The target is a leucine-rich repeat protein from Photobacterium, or possibly one domain of it. Its binding site is formed by loops that mix tyrosine rings with asparagines, aspartates, a histidine and a methionine.

Target sequence: MPIISFPQCVHSIAKWAMAAALSLPMFVQANSFVDDVKLLNYKDTYGNVKIPSQITMDLPDPLIVKGHLNLEKSQIRRLPSIIKVGGNLNLAYSQVMQLPRNLTVKGYINLAHSQVKFLNGGMRVMGDLSLMGTRIKQLPPFLYVGGNLYLNNTLITELPQYLTVQGDIYLGGIKIKKVGENVNVGGVIYQ

Starting design, a 64-residue minibinder: MSADDRFFDALFPIRALLRENTASSRAALRSFRFRGLSDDDVPYFRVDGDSVTVRRRGTEYVLR

Co-folded model of the target and the binder:
Amino acid sequence: MPIISFPQCVHSIAKWAMAAALSLPMFVQANSFVDDVKLLNYKDTYGNVKIPSQITMDLPDPLIVKGHLNLEKSQIRRLPSIIKVGGNLNLAYSQVMQLPRNLTVKGYINLAHSQVKFLNGGMRVMGDLSLMGTRIKQLPPFLYVGGNLYLNNTLITELPQYLTVQGDIYLGGIKIKKVGENVNVGGVIYQ
Amino acid sequence: MSADDRFFDALFPIRALLRENTASSRAALRSFRFRGLSDDDVPYFRVDGDSVTVRRRGTEYVLR
Repeated sequence: MPIISFPQCVHSIAKWAMAAALSLPMFVQANSFVDDVKLLNYKDTYGNVKIPSQITMDLPDPLIVKGHLNLEKSQIRRLPSIIKVGGNLNLAYSQVMQLPRNLTVKGYINLAHSQVKFLNGGMRVMGDLSLMGTRIKQLPPFLYVGGNLYLNNTLITELPQYLTVQGDIYLGGIKIKKVGENVNVGGVIYQ
Repeated sequence: MSADDRFFDALFPIRALLRENTASSRAALRSFRFRGLSDDDVPYFRVDGDSVTVRRRGTEYVLR
């Protein structure tokens, strides 16, 4: 008799599991859906996204762009915590101060004249990386750049340990005082 | 913004046009003009197939 009367425990567990499963997916989808719908105004048929510089909006989190993401001259300051870009990421002349730690970009990253002052450790850029005209003072160790690295008009004085640049480095007259351990540059370092 | 800054700022979009390699990007590359430089400081600029040669003040930059 007592063991058979525990169907209530099994019933209660099933109800709780069903309610939890229905609540979480719907709530998350509703928030992402609103931001995703707003983003459609700026998406082309190839999956590229270009947001005009005068527009301020909340970006979806995660932000998934199949093509290029163009935020050139953007007033948007807060980036999502997860960004995946199938093409190029253009943040030139933007108000962005920091990239998210969970960032994937298949092409170039242009941060020229942005408000960035540092890059996250171990950052990997598959294409070119431009930091020209930023107030960045240090590159992180283990930075990987699959293309060219543009450092002109920055405050950098050292190349970090385990820096890998497959292409050229453009210094534009900045003076490098220290080169870290195991720096690998595949192309030319232009002074 | 100095002349050096204007010059080096242009190298990134030049290479981006070269790497895009479409009819439109190639047309834009062939018509490219450096802005904000005095007439005697305008770089030598030549598109040679899959590369661009830029020469300024005795330094040659080859973009591929």

All structures and outcomes here are computed, and none has been tested by experiment. The starting binder meets the site mainly through its first helix, while Tyr61 on its third strand rests against target Tyr170 and Tyr190. Each variant is made from, and compared with, the best binder so far, called the template.

Problem 1. In the first helix, binder Phe8 lies against target Asn152 and Gly172, while binder Arg15 touches target Asn148 and forms a salt bridge with Asp128. Is the p.Phe8Asp/p.Arg15Tyr variant predicted to hold onto the target as well as before?

Solution. No, it is predicted to hold on less well, and it has no reliable bound position. Losing either the ring's packing or the charge pair could be responsible.

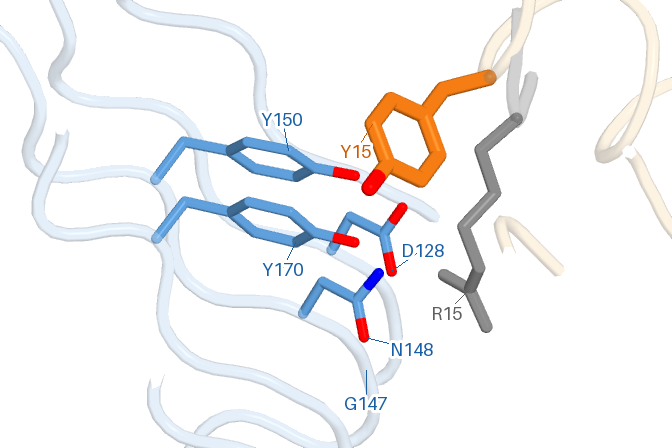
The p.Arg15Tyr edit is overlaid on the template's pose, with the old side chain gray, the new one orange, and target residues including Asp128 and Asn148 blue. These views use one predicted model apiece and draw its polar contacts as dashes; only those that persist from model to model count as bonds in the text.

Problem 2. Binder Phe12, in the first helix, sits among target Tyr108, Asn110, Asp128, Ser130 and Tyr150. Say whether p.Phe12Ser raises predicted binding.

Solution. It doesn't; it lowers predicted binding, and the binder's placement becomes uncertain. Serine is probably too small and polar to fill the space between the target's tyrosines.

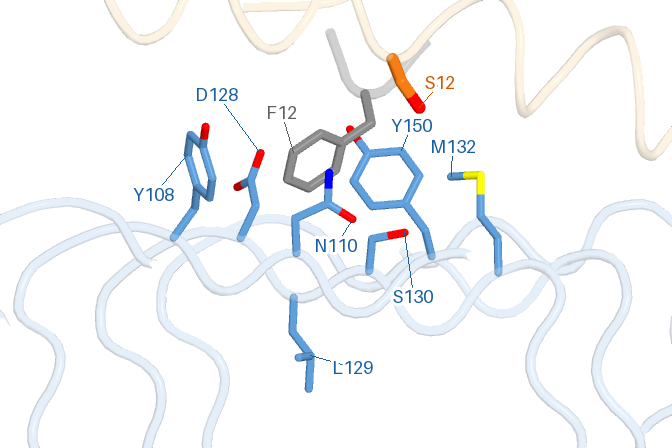
The p.Phe12Ser edit is overlaid on the template's pose among target Tyr108, Asn110, Ser130 and Tyr150.

Problem 3. Binder Glu60, on the third strand, only grazes target Tyr190. For predicted binding, is p.Glu60Val an upgrade or a downgrade?

Solution. A predicted downgrade, with no dependable picture of the complex. Valine generally suits strands, and so faint a contact does not explain the loss.

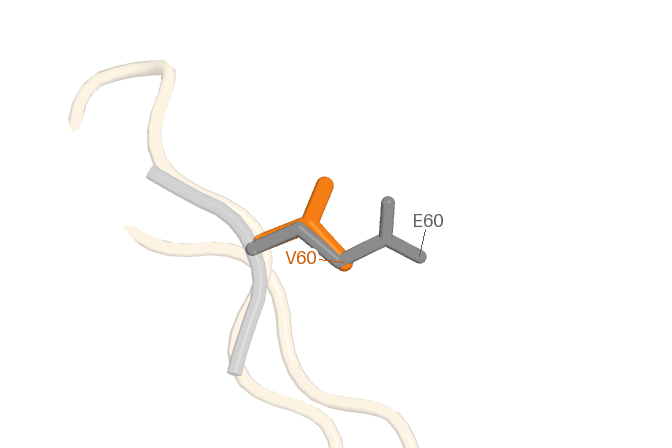
The p.Glu60Val edit is overlaid on the template's pose, with no target residue near enough to draw.

Problem 4. Binder Phe8 leans on target Asn152 and Gly172. A quick check on p.Phe8Ser: predicted gain, loss, or wash?

Solution. A predicted loss, and the binder cannot be placed with confidence. This single edit suggests that position 8 needs more nonpolar bulk than serine offers.

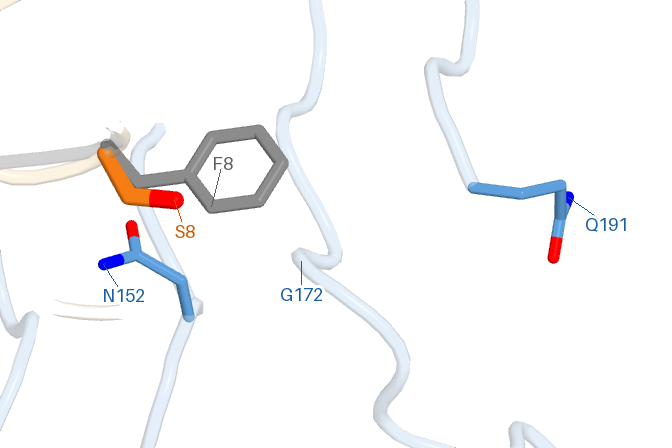
The p.Phe8Ser edit is overlaid on the template's pose beside target Asn152, Gly172 and Gln191.

Problem 5. On the third strand, binder Glu60 and Leu63 brush target Tyr190 and Tyr170, respectively. True or false: p.Glu60Asp/p.Leu63Glu strengthens predicted binding.

Solution. False; predicted binding gets weaker, and the new contacts are uncertain. A charge may suit the Tyr170 ring less than leucine does, but the shorter acid at position 60 could equally be the cause.

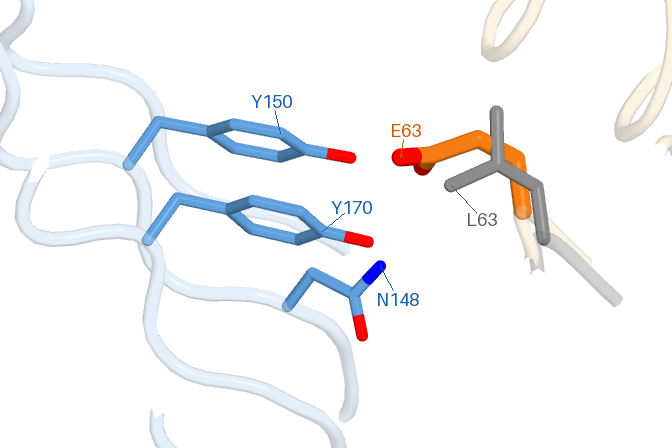
The p.Leu63Glu edit is overlaid on the template's pose near target Asn148, Tyr150 and Tyr170.

Problem 6. Binder Ala16, in the first helix, touches target Tyr108. Is p.Ala16Gln predicted to strengthen or weaken binding?

Solution. It is predicted to strengthen it. Glutamine keeps the Tyr108 contact and adds a hydrogen bond to target Asp128, so its longer reach and amide tip probably account for the gain. Elsewhere, binder Asp9 gains a hydrogen bond to target Tyr93, and binder Leu63 settles against target Tyr170. The template now carries Gln16.

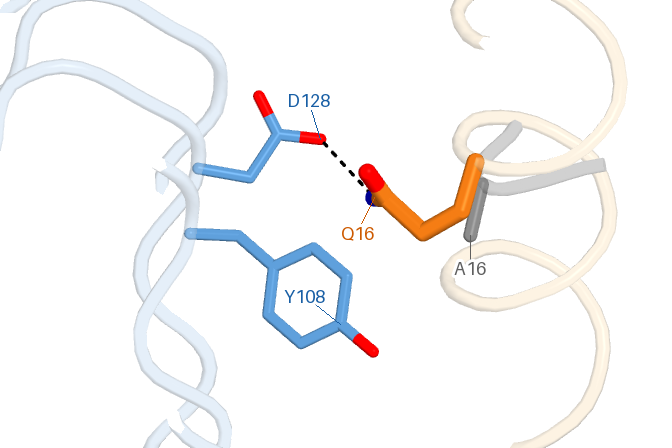
The p.Ala16Gln edit is shown with target Tyr108 and Asp128.

Problem 7. Binder Asp9, in the first helix, hydrogen-bonds to target Tyr93 and His113 and touches Met132, while binder Glu60 skims target Tyr190. Is p.Asp9Asn/p.Glu60Leu expected to hold onto the target as well as the template does?

Solution. No, it is expected to hold on far less well, with no trustworthy bound arrangement. Neutralizing position 9 may weaken its hydrogen bonds. However, a nonpolar residue at position 60 has already fared poorly alone, so the blame cannot be assigned.

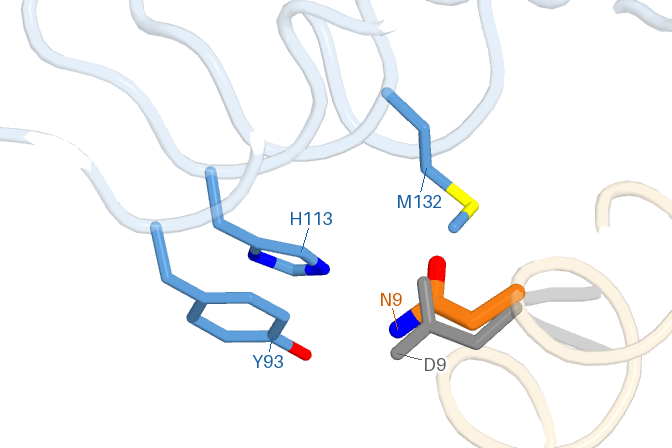
The p.Asp9Asn edit is overlaid on the template's pose beside target Tyr93, His113 and Met132.

Problem 8. Binder Asp9 meets target Tyr93, His113 and Met132, whereas binder Ser31, in the second helix, has no lasting target contact. Say whether p.Asp9Glu/p.Ser31Ile raises predicted binding.

Solution. It does raise predicted binding. Glu9 keeps the same hydrogen bonds and packing partners, and Ile31 makes no steady contact. The longer acid may reach its partners more comfortably, or isoleucine may stabilize the binder's fold; the contacts do not decide between these. Both edits join the template.

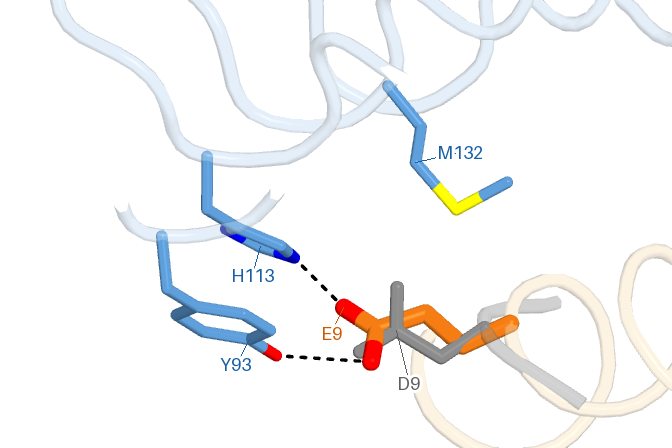
The p.Asp9Glu edit is shown with target Tyr93, His113 and Met132.

Problem 9. Binder Phe8 rests on target Asn152 and Gly172, and binder Gln16 touches target Tyr108 and hydrogen-bonds to Asp128. For modelled binding, is p.Phe8Leu/p.Gln16Phe an upgrade or a downgrade?

Solution. A large downgrade in modelled binding, leaving the binder's position unresolved. Phenylalanine cannot replace glutamine's hydrogen bond to Asp128, which is a plausible cause, though this variant alone cannot separate the edits.

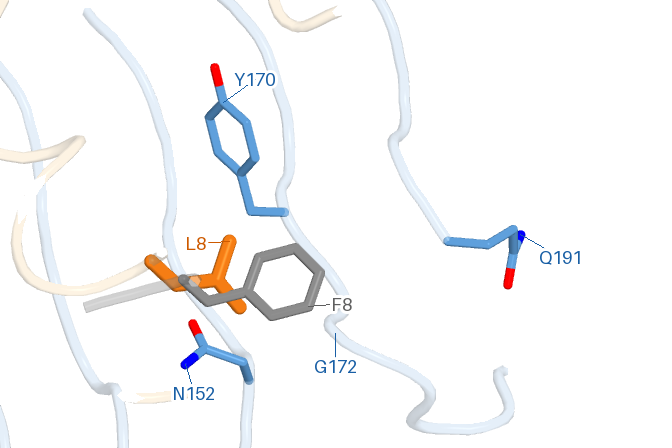
The p.Phe8Leu edit is shown with target Asn152, Tyr170 and Gly172.

Problem 10. Binder Glu9 hydrogen-bonds to target Tyr93 and His113 and lies against Met132. What is the prediction for p.Glu9Met: gain, loss, or wash?

Solution. A large predicted loss. Methionine touches target Tyr93, Ala112 and Met132 but makes neither hydrogen bond. Binder Met1 gains contact with target Tyr93, and binder Asp5 and Phe8 with target Met132. Meanwhile, Phe8 leaves target Gly172, and binder Gln16 loses target Tyr108 and Asp128. The added packing apparently cannot repay the lost polar interactions.

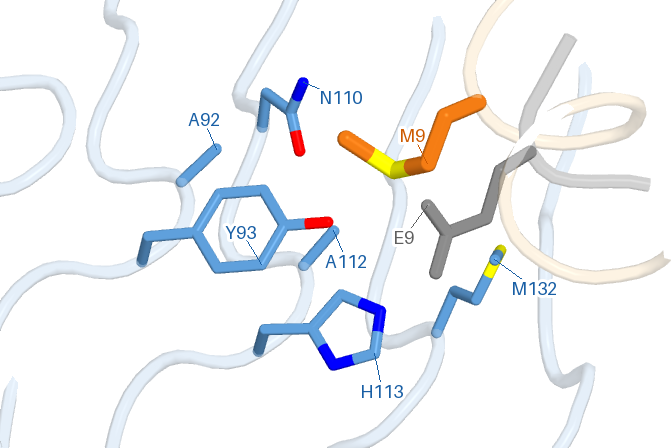
The p.Glu9Met edit is shown with target Tyr93, Ala112, His113 and Met132.

Problem 11. In the first helix, binder Leu11 contacts target Tyr170, and binder Phe12 nestles among target Tyr108, Asn110, Ser130 and Tyr150. True or false: p.Leu11Val/p.Phe12Leu strengthens computed binding.

Solution. False; computed binding gets much weaker, and no reliable complex emerges. Both edits shrink side chains that meet tyrosines, and valine also favors helices less than leucine does. Either edit could drive the loss.

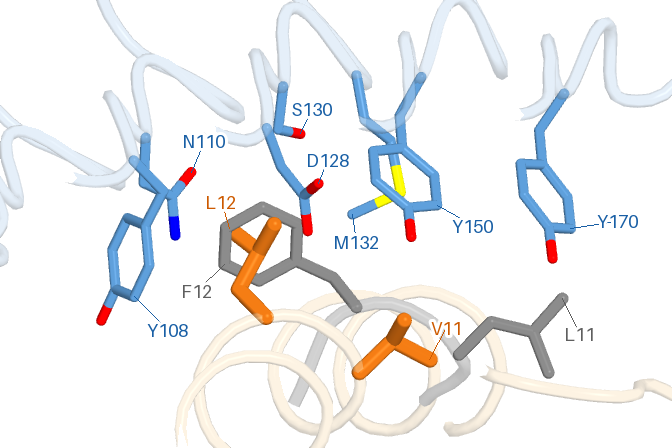
The p.Leu11Val/p.Phe12Leu edits are shown with target Tyr108, Asn110, Tyr150 and Tyr170.

Problem 12. Binder Glu9 offers its carboxylate to target Tyr93 and His113. Is p.Glu9Arg predicted to strengthen or weaken binding?

Solution. It is predicted to weaken it greatly, with the binder's placement in doubt. Arginine is longer, positive and a hydrogen-bond donor. Together with the asparagine and methionine variants, this suggests that the patch prefers a negatively charged acceptor.

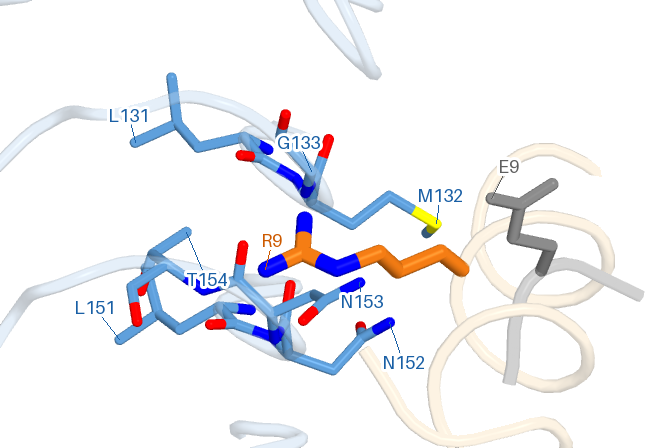
The p.Glu9Arg edit is overlaid on the template's pose near target Met132, Asn152 and Asn153.

Problem 13. Binder Phe8 contacts target Asn152 and Gly172. With p.Phe8Leu alone, is the binder predicted to hold on as well as before?

Solution. Yes, and it is predicted to hold even better. Leu8 keeps only the Asn152 contact, and binder Leu63 loses its packing against target Tyr170, so the contacts do not explain the gain. Leucine may simply fit more easily while supplying bulk that serine lacks. The result also points to p.Gln16Phe as the damaging edit in Problem 9. The template takes Leu8.

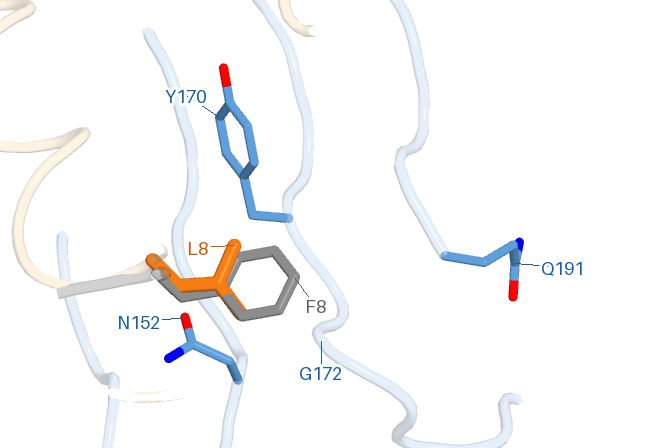
The p.Phe8Leu edit is shown beside target Asn152, Tyr170, Gly172 and Gln191.

Problem 14. Binder Leu8 touches target Asn152, while binder Ala28, in the second helix, has no consistent target contact. Say whether p.Leu8Tyr/p.Ala28Val raises predicted binding.

Solution. It doesn't; predicted binding falls. Tyr8 reaches target Asn152 and Gly172, Val28 finds no steady partner, and binder Phe12 loses a contact with target Asp128. The larger ring may nudge the first helix, or valine may unsettle the second.

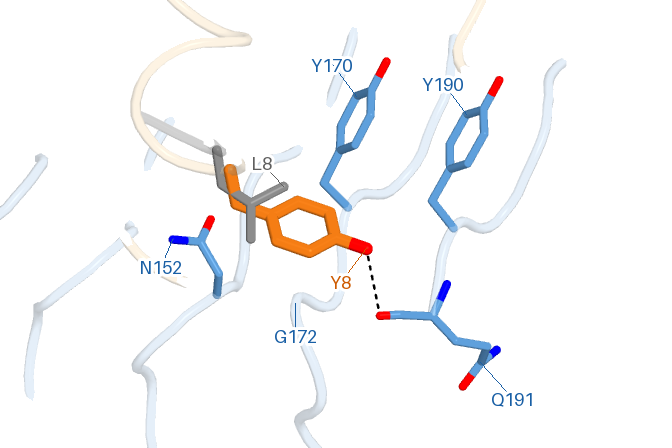
The p.Leu8Tyr edit is shown with target Asn152, Tyr170, Gly172 and Tyr190.

Problem 15. Binder Ser25, in the second helix, makes no stable target contact, and binder Glu60 just reaches target Tyr190. For predicted binding, is p.Ser25Pro/p.Glu60Arg an upgrade or a downgrade?

Solution. Neither; the prediction is a sideways move, and the template is unchanged. Pro25 gains no contact, and Arg60 still only grazes Tyr190. Position 60 apparently need not be acidic. A long polar side chain may be enough, unless the two edits offset each other.

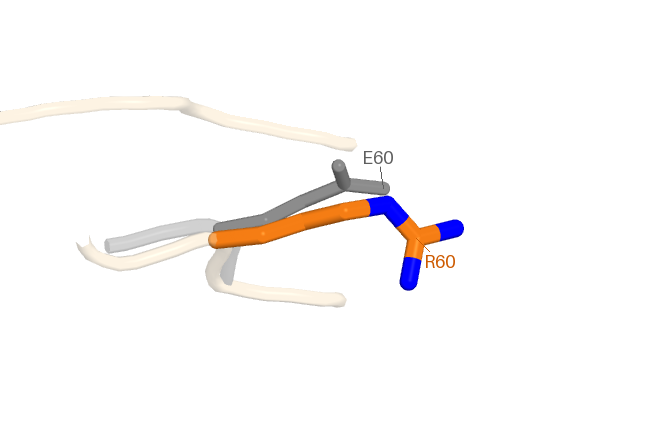
The p.Glu60Arg edit is shown, with no target residue near enough to draw.

Problem 16. Binder Leu8 sits against target Asn152. A quick check on p.Leu8Tyr by itself: predicted gain, loss, or wash?

Solution. A predicted loss. Tyr8 again touches target Asn152 and Gly172, and binder Phe12 again loses target Asp128. Tyrosine is thus enough to cause a setback without p.Ala28Val, perhaps because this helix cannot seat the ring without shifting.

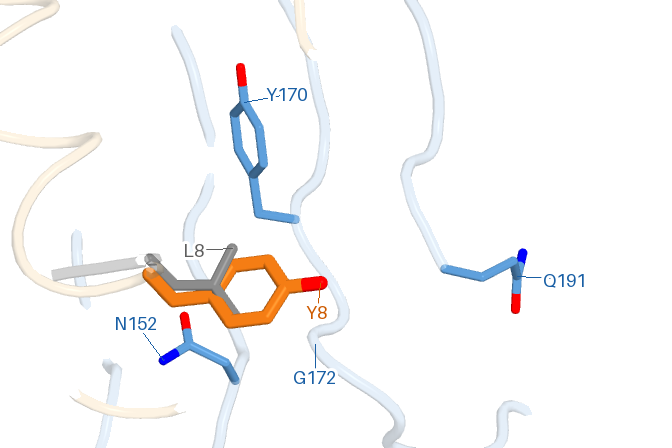
The p.Leu8Tyr edit is shown beside target Asn152, Tyr170, Gly172 and Gln191.

Problem 17. Binder Asp50 lies in a loop with no persistent target contact. True or false: p.Asp50Arg strengthens predicted binding.

Solution. False; predicted binding gets far weaker, and the bound position is uncertain. Interface contacts offer no explanation, though reversing the charge might disturb the binder's own loop.

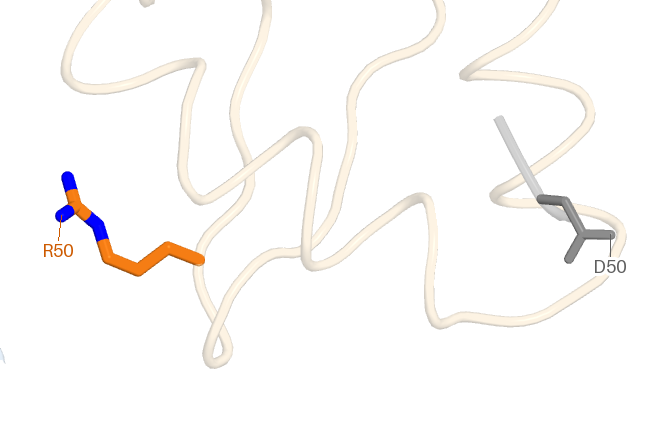
The p.Asp50Arg edit is overlaid on the template's pose, with no target residue close enough to appear.

Problem 18. Binder Leu8 contacts target Asn152, while binder Pro13, in the same helix, has no steady partner on the target. Is p.Leu8Tyr/p.Pro13Lys predicted to strengthen or weaken binding?

Solution. It is predicted to strengthen it. Tyr8 now lies against target Met132 and Tyr170 as well as Asn152 and Gly172, although Lys13 makes no lasting contact. Binder Met1 gains target His113, binder Glu9 trades packing against target Met132 for Tyr93, and binder Phe12 loses target Asp128.

Since tyrosine alone fares worse on the same template, p.Pro13Lys makes the difference. Proline lacks a backbone hydrogen-bond donor and distorts helices, so replacing it may let the helix seat the ring better. The lost Phe12 contact is common to all the Tyr8 variants and is therefore unlikely to decide their fate. Both edits are kept.

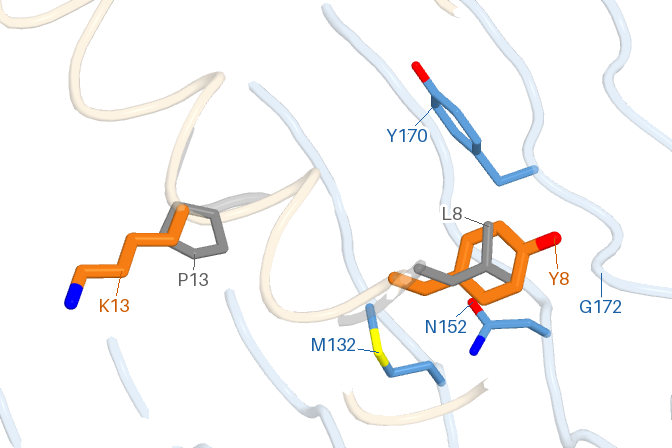
The p.Leu8Tyr/p.Pro13Lys edits are shown with target Met132, Asn152, Tyr170 and Gly172.

This last variant is the best overall. It differs from the start by p.Phe8Tyr/p.Asp9Glu/p.Pro13Lys/p.Ala16Gln/p.Ser31Ile, is predicted to bind far better, and has a confidently modelled interface.

Final sequence: MSADDRFYEALFKIRQLLRENTASSRAALRIFRFRGLSDDDVPYFRVDGDSVTVRRRGTEYVLR

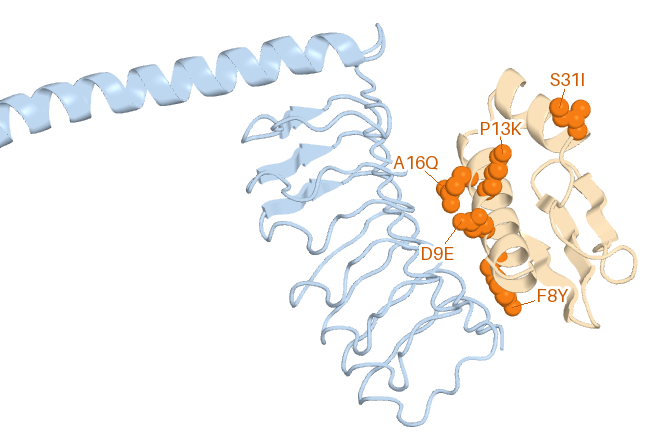
The whole final complex is shown with the target pale blue, the binder pale orange, and side chains that differ from the start as orange spheres.

Against this target, the predictions favor a first helix that combines nonpolar packing with well-placed polar groups. They favor an acid at binder position 9, where the final glutamate hydrogen-bonds to target Tyr93, and phenylalanine at 12, between target Tyr108 and Tyr150. Glutamine at 16 hydrogen-bonds to target Asp128, which also pairs with binder Arg15. Position 8 calls for bulk matched to the backbone: leucine does best with Pro13 present, while tyrosine with Lys13 does better still. Binder Met1, Asp5, Leu11, Thr59 and Tyr61 complete the interface, though none is tested alone.

The predictions argue against serine at binder position 8 or 12, a neutral or positive residue at 9, and phenylalanine at 16. They also disfavor valine at 60 and arginine at 50, even though those positions have little or no contact with the target.